# Nanobody mutations against a CENP-V/GFA domain-containing protein

The target was a CENP-V/GFA domain-containing protein from Halieaceae.

Target sequence: MSIRGQCRCGNLQLDWHCVDLSCTPRACQCDYCREHGTTWVSKSATRVEVRVHRPALHNVVRQGSGSADFHECAHCGQVLLVTATIDGVVYGALNAALLDNPAAPPARALDYAGQDAADKLARWQQNWCYPVCFAG

Starting nanobody, numbered sequentially along the chain: QVQLVESGGGLVQPGGSLRLSCVDSRSTSKYYTRNWYRQAPGKERELVAALVGIDIIYYADSVKGRFTISRDNAKNTVYLQMRDLKPEDTAVYYCNLILGRFAEDSPWGQGTQVTVSS

The two are predicted to dock like this:
Amino acid sequence: MSIRGQCRCGNLQLDWHCVDLSCTPRACQCDYCREHGTTWVSKSATRVEVRVHRPALHNVVRQGSGSADFHECAHCGQVLLVTATIDGVVYGALNAALLDNPAAPPARALDYAGQDAADKLARWQQNWCYPVCFAG
Amino acid sequence: QVQLVESGGGLVQPGGSLRLSCVDSRSTSKYYTRNWYRQAPGKERELVAALVGIDIIYYADSVKGRFTISRDNAKNTVYLQMRDLKPEDTAVYYCNLILGRFAEDSPWGQGTQVTVSS
Repeated sequence: MSIRGQCRCGNLQLDWHCVDLSCTPRACQCDYCREHGTTWVSKSATRVEVRVHRPALHNVVRQGSGSADFHECAHCGQVLLVTATIDGVVYGALNAALLDNPAAPPARALDYAGQDAADKLARWQQNWCYPVCFAG
Repeated sequence: QVQLVESGGGLVQPGGSLRLSCVDSRSTSKYYTRNWYRQAPGKERELVAALVGIDIIYYADSVKGRFTISRDNAKNTVYLQMRDLKPEDTAVYYCNLILGRFAEDSPWGQGTQVTVSS
């Protein structure tokens, strides 16, 4: 059983191998997330497979402290997921608005302002999906 | 204003090797996707390889195992190492980069000709 997601044009697609359909999305209050209106959902130790149909239009943006990669489709402009590589493992959180999960709860606002870099990475390792795999 | 310059093409026998270079004279963000394309006479320009962010790499099926994309950030250069070249690899090779969302990309340069003669 997997939850599917994709950007509007279908270029970036993912399968999230998670049996828990009720994971609560979180509204990060950083500048990038507020600007784009994104909410993120994840579950530790759940695999994500990302497929890219037009790789030339798969782009990455780094924001904030520069520790996370935001994966955008350069055609339609949507961001499908965010990743961070920590100790050789790719962790990720998924744009809840782009997932096919009608059972998803409403997003909860969270504020991690002032959290240092080590606390942020530890929280990601505890909460984000892994491993995230990219394929053409 | 982004300017990309391709070089390293030439005439080579089948089975040979070439390394193409693409120099980004403006030192744009290293996280923007760098692509290699090629265009043979009478054909559409096709993607050969893409280097996304730091280390995500895609190859066209026709070149997998033979071509390697890489970069040297100190020189603002992206490479395409081509091995086991075949006559069907004959084309003008171009690089570009994606400058953000909505498919804003660098202008096409003149490219570099690769000719694999039988």

All structures and binding changes here were predicted by computer, and none was measured.

## CDR2 and the target's His58 to Arg62 strand

Aspartate in place of the binder's Ile54 was predicted to be favorable. The isoleucine had only grazed the target's Arg62, whereas the carboxylate formed a salt bridge with it, probably the source of the gain. In CDR1, Lys30 also picked up a backbone hydrogen bond with that arginine. This mutant became the parent sequence.

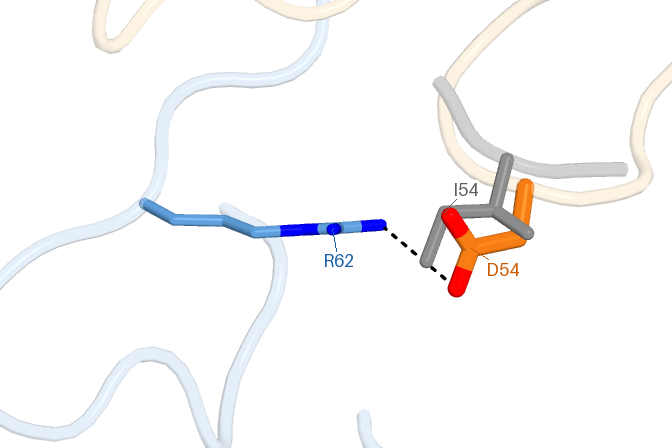
Aspartate in place of Ile54 beside the target's Arg62, with the old side chain gray, the new one orange and target residues blue. Dashes in these pictures mark polar contacts in a single prediction; the discussion ignores those that don't recur across predictions.

Glycine in place of Tyr58, with serine in place of Ala103, brought a steep decline in predicted binding, and the complex could not be modelled reliably. The tyrosine had lain against the target's Val52, Pro55, His58 and Gly136 and hydrogen-bonded to His58, while Ala103 had made a backbone bond with the target's Ala74. Losing the ring seemed the likelier cause, though the mutations were not separated.

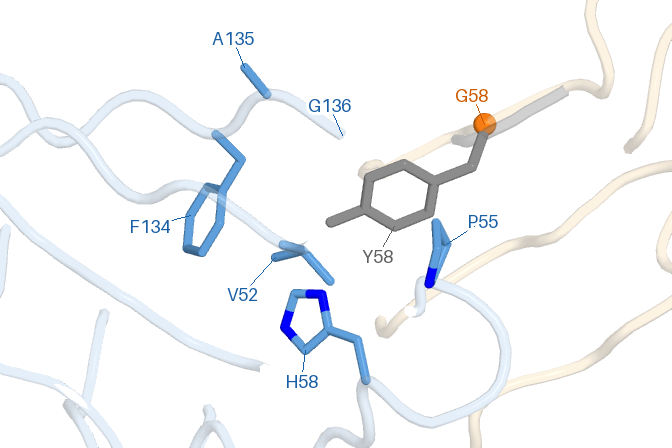
Glycine in place of Tyr58, overlaid on the earlier pose near the target's Val52, Pro55, His58 and Gly136.

Serine in place of the binder's Val52 made it a far worse binder in the model, again with no dependable placement. The valine had rested against the target's His58 and Val60, and a small polar group presumably could not replace that hydrophobic contact.

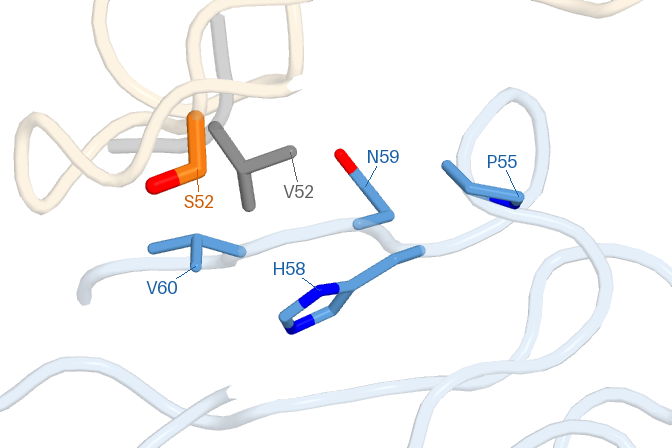
Serine in place of the binder's Val52, overlaid on the earlier pose near the target's His58 and Val60.

Isoleucine in place of Asp54, with leucine in place of Ile56, yielded a looser predicted binder. The salt bridge to the target's Arg62 disappeared, and Leu56 kept the contact with the target's Phe134 but lost His58. Undoing the first mutation could have been enough to explain this, so the leucine's effect stayed unclear.

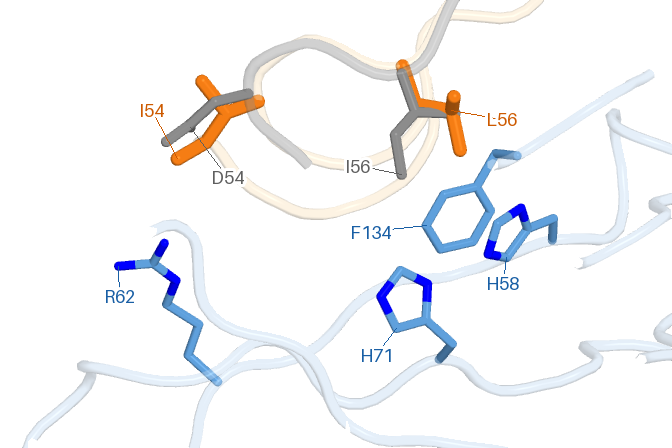
Isoleucine in place of Asp54 and leucine in place of Ile56, with the target's His58, Arg62 and Phe134.

Threonines in place of Tyr32 and Gly53 had essentially no computed effect, and the parent sequence stayed. Thr32 kept the backbone bond to the target's Val60 but lost the ring's contacts with Val60 and Arg62, while Thr53 settled against Val60. The Asp54 salt bridge went and one appeared between the binder's Arg101 and the target's Glu72, so gains and losses may have cancelled.

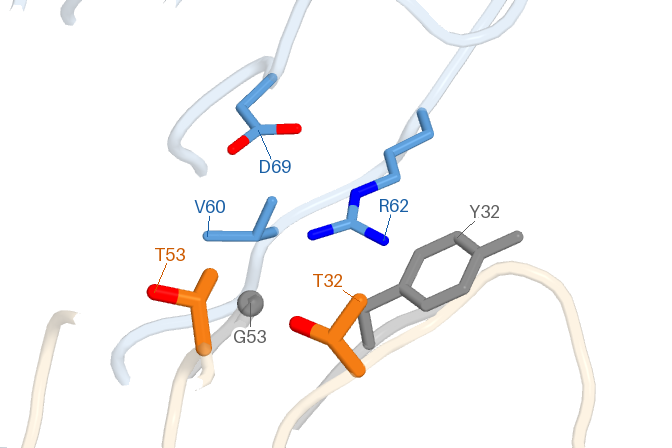
Threonines in place of Tyr32 and Gly53, near the target's Val60 and Arg62.

## The three loops, from the target's Pro55 to Gly77

Introducing tyrosine in place of Arg101 in CDR3 caused a large drop in predicted binding and left no credible docked structure. The arginine had hydrogen-bonded to the backbone of the target's Gly77. A rigid ring may have suited this spot less than a long, flexible, charged side chain.

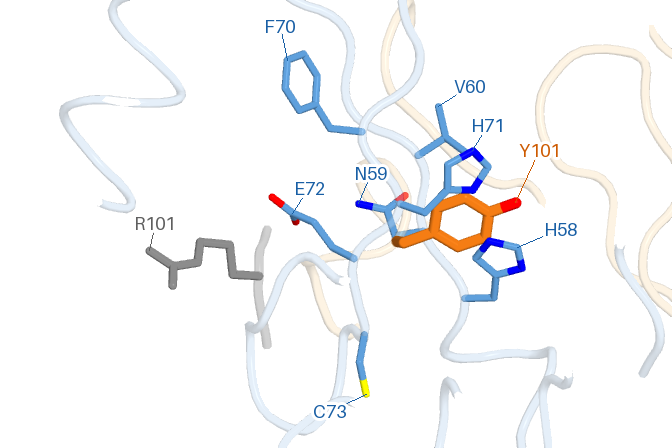
Tyrosine in place of Arg101, overlaid on the earlier pose near the target's His71, Glu72 and Cys73.

Asparagine in place of Thr33, together with isoleucine in place of Leu99, made the nanobody bind better in the prediction. Asn33 kept the hydrogen bond to the backbone of the target's His58 and still touched Asn59, although threonine's hydrogen bond to Asn59 was gone. Neither residue at 99 made a lasting target contact. The contacts did not explain the gain, but both mutations entered the parent sequence.

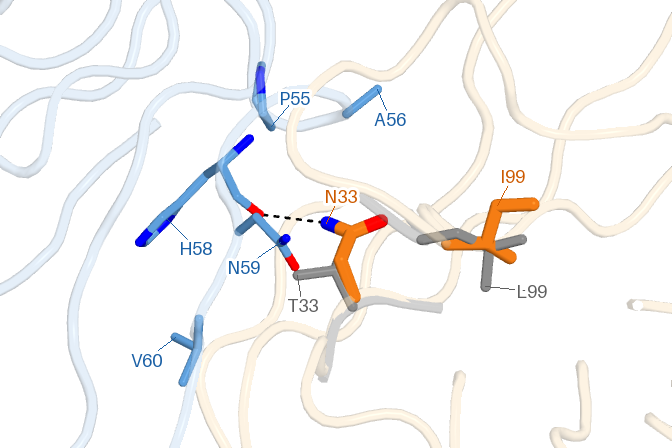
Asparagine in place of Thr33 and isoleucine in place of Leu99, with the target's His58 and Asn59.

Tryptophans in place of Gly53 and Tyr58 yielded a much looser modelled binder. Trp53 leaned on the target's Arg62, and the Asp54 salt bridge was lost. Trp58 retained only the target's Pro55 out of tyrosine's broad footprint, giving up the His58 hydrogen bond too. Either bulky ring could have disturbed the fit.

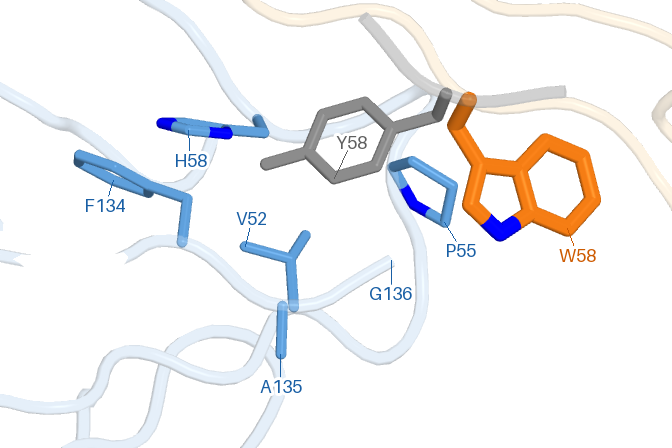
Tryptophan in place of Tyr58, with the target's Val52, Pro55, His58, Ala135 and Gly136.

Phenylalanine in place of Tyr32, with serine in place of Asn35, was predicted to be unfavorable. Phe32 reproduced the tyrosine's contacts with the target's Asn59, Val60 and Arg62. Ser35, however, hardly reached the target's Ala56, whose backbone the asparagine had hydrogen-bonded. That made the shorter side chain the main suspect, without proving it.

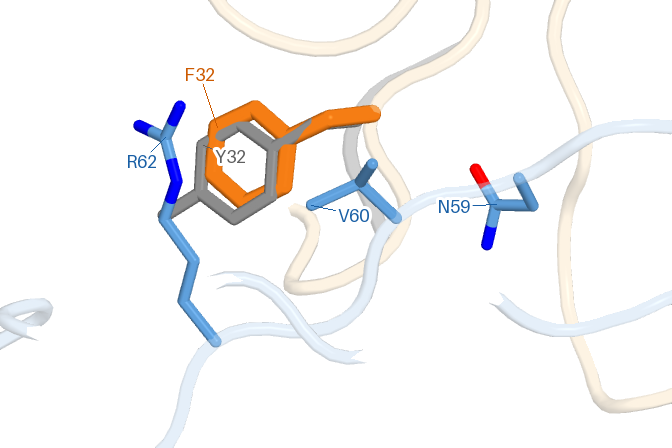
Phenylalanine in place of Tyr32, with the target's Asn59, Val60 and Arg62.

With methionine in place of Asp54 and glutamine in place of Ile98, predicted binding fell sharply. Neutral methionine could not form the salt bridge and only brushed the target's Arg62. Gln98 still touched the target's Asn59, though it put a polar amide where a hydrophobic group had been. Both mutations may have contributed.

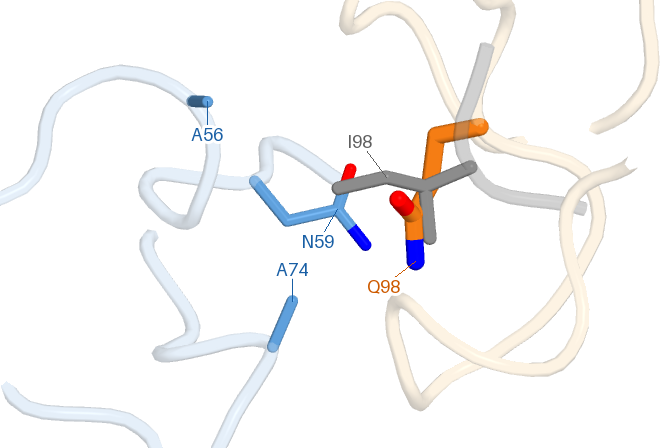
Glutamine in place of Ile98, near the target's Ala56, Asn59 and Ala74.

Threonine in place of Glu104 left the nanobody binding about the same in the model, and it was not kept. The glutamate had only skimmed the target's Ala74 and the threonine made no persistent contact, consistent with a peripheral position.

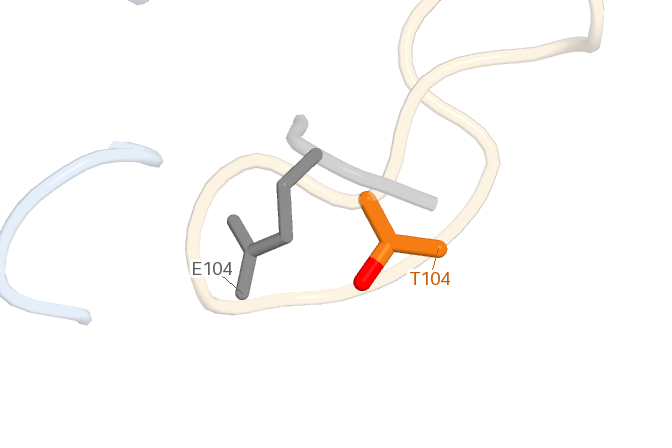
Threonine in place of Glu104, with the old binder overlaid on the new pose and no target residue close enough to draw.

## CDR1 and CDR2 along the target's His58 to Gln63

Arginine in place of Lys30, plus isoleucine in place of Asp54, yielded a far looser predicted binder. Arg30 kept the backbone bond to the target's Arg62 and traded contact with Val61 for a hydrogen bond to Gln63. Ile54 touched Arg62 but could not pair with its charge, and the binder's Ile56 and Tyr58 both lost interactions with the target's His58. The new hydrogen bond apparently did not cover those losses.

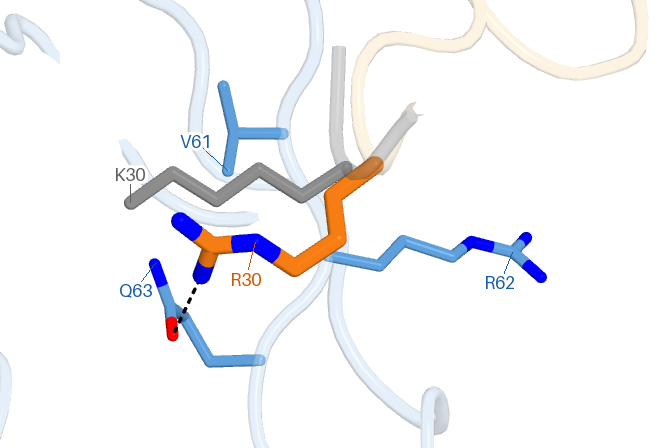
Arginine in place of Lys30, with the target's Val61, Arg62 and Gln63.

Aspartate in place of Gly53 was computed to be strongly unfavorable, with no trustworthy binding arrangement. The glycine had lightly touched the target's Val60 and Arg62. Since threonine had been tolerated here in a double mutant, size alone seemed an unlikely cause. A second negative charge beside the binder's Asp54, and near the target's Asp69, may have been the problem.

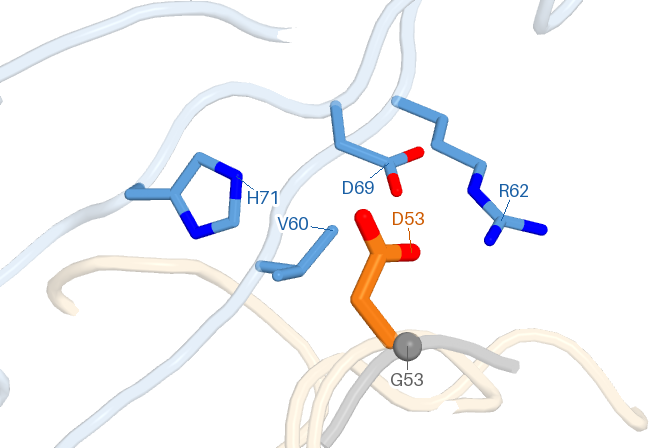
Aspartate in place of Gly53, overlaid on the earlier pose near the target's Val60, Arg62 and Asp69.

Putting arginine in place of Lys30 and threonine in place of Asn33 gave a decline in predicted binding. This time Arg30 made the same contacts as lysine, while Thr33 kept the bond to the target's His58 backbone and regained the one to Asn59. The result fitted a preference for asparagine at 33, but the arginine could equally have been responsible, and the contacts offered no explanation.

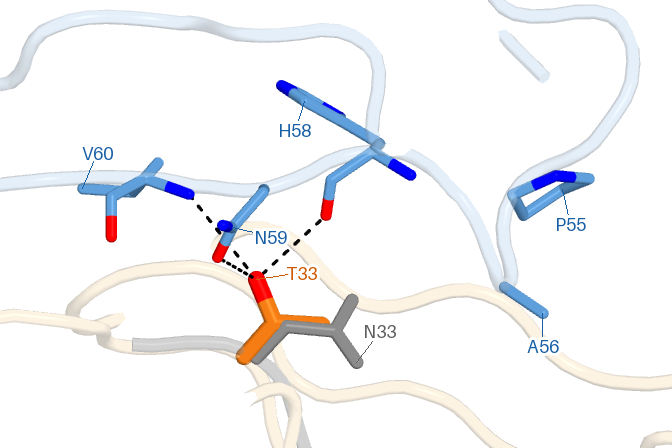
Threonine in place of Asn33, with the target's His58 and Asn59.

Isoleucine in place of Thr28 and alanine in place of Ile57 made the nanobody a better binder in the model. Neither position held a consistent target contact before or after, so any effect was presumably indirect, perhaps through loop shape. The binder's Asn33 gained a hydrogen bond to the target's Pro55 backbone and Ile98 reached the target's Leu57, while Tyr31 lost contacts and Tyr32 lost its backbone bond with the target's Val60. Both mutations joined the parent sequence.

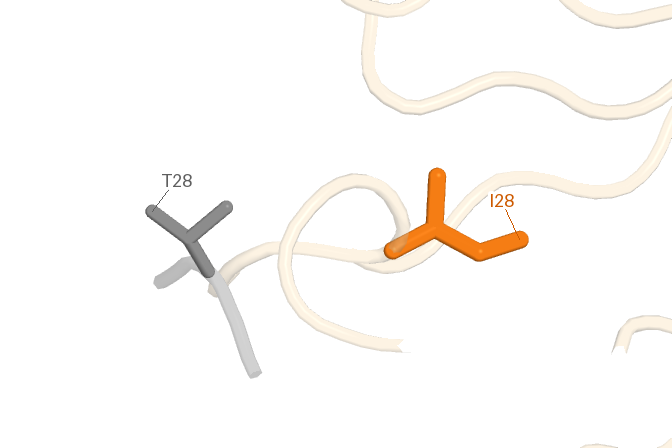
Isoleucine in place of Thr28, with the old binder overlaid on the new pose and no target residue near enough to show.

## CDR3 by the target's Ala74, and CDR2 by its Pro55

Prolines in place of Ala103 and Glu104 yielded a predicted binder equivalent to the parent sequence, which was retained. Proline has no backbone NH to donate, and position 103 lost its hydrogen bond with the target's Ala74, which Pro104 merely grazed. New contacts, including a backbone bond from the binder's Gly100 to the target's Asn59, may have compensated.

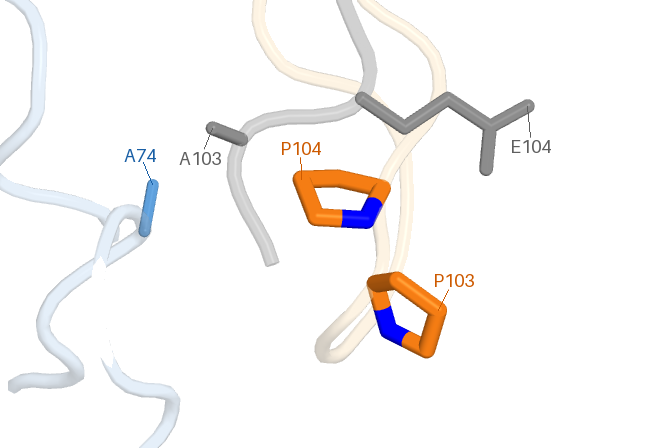
Prolines in place of Ala103 and Glu104 near the target's Ala74, with the old binder overlaid on the new pose.

Methionine in place of Ile98, with asparagine in place of Arg101, was highly unfavorable in the prediction. Met98 kept the target's Leu57 but exchanged Asn59 for Ala74. Position 101 shifted from faint contact with the target's Gly77 to faint contact with Ala74 and His75. The binder's Phe102 also came away from the target's Cys76 and Gly77, suggesting that one or both mutations had unsettled CDR3.

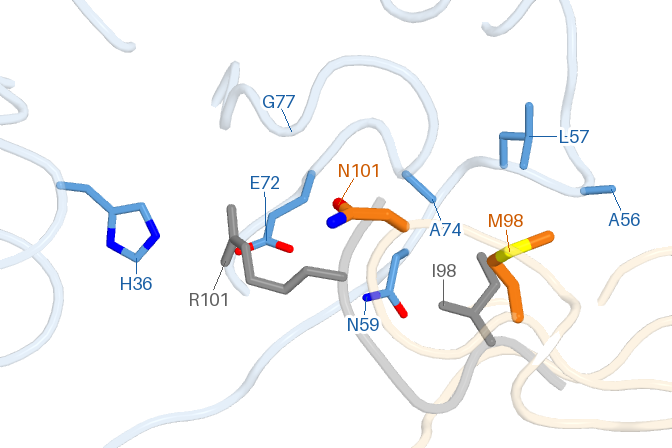
Methionine in place of Ile98 and asparagine in place of Arg101, with the target's Leu57, Asn59, Ala74 and Gly77.

Introducing arginine in place of Tyr58 produced a large decline in modelled binding and shifted the nanobody's position. The arginine still touched the target's Pro55 and Gly136, but lost Val52, Ala135 and His58, including the hydrogen bond. A flexible, charged chain seemed a poor substitute for the ring on this patch.

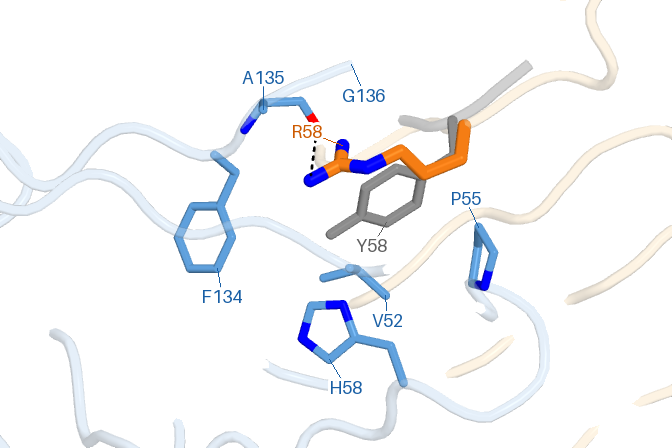
Arginine in place of Tyr58, with the target's Val52, Pro55, His58, Ala135 and Gly136.

## The whole interface

The best design carried isoleucine in place of Thr28, asparagine in place of Thr33, aspartate in place of Ile54, alanine in place of Ile57 and isoleucine in place of Leu99. It was predicted to bind far better than the starting nanobody, with a confidently modelled interface.

Final sequence: QVQLVESGGGLVQPGGSLRLSCVDSRSISKYYNRNWYRQAPGKERELVAALVGDDIAYYADSVKGRFTISRDNAKNTVYLQMRDLKPEDTAVYYCNLIIGRFAEDSPWGQGTQVTVSS

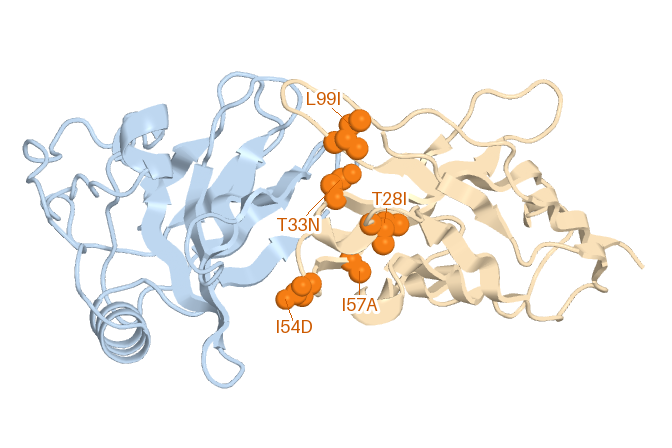
The final complex, with the target pale blue, the binder pale orange and the side chains that differ from the start as orange spheres.

In CDR2, the predictions favored tyrosine at 58 to cover the target's Pro55 patch and hydrogen-bond to His58, hydrophobic valine at 52 against the target's His58 and Val60, and aspartate at 54 to pair with Arg62. Each was supported by a single-mutation comparison.

Evidence elsewhere was less direct. The favored design used Asn33 to bond with the target's Pro55, Ala56 and His58 backbone, and Asn35 beside Ala56. Its Ile98 lay against the target's Leu57 and Asn59, and its Phe102 against Cys76 and Gly77. Arg101 appeared worth keeping despite little direct contact, whereas positions 103 and 104 tolerated prolines.

The predictions argued against replacing the binder's Tyr58, putting serine at 52, removing the charge at 54, adding an acid at 53 or putting tyrosine at 101.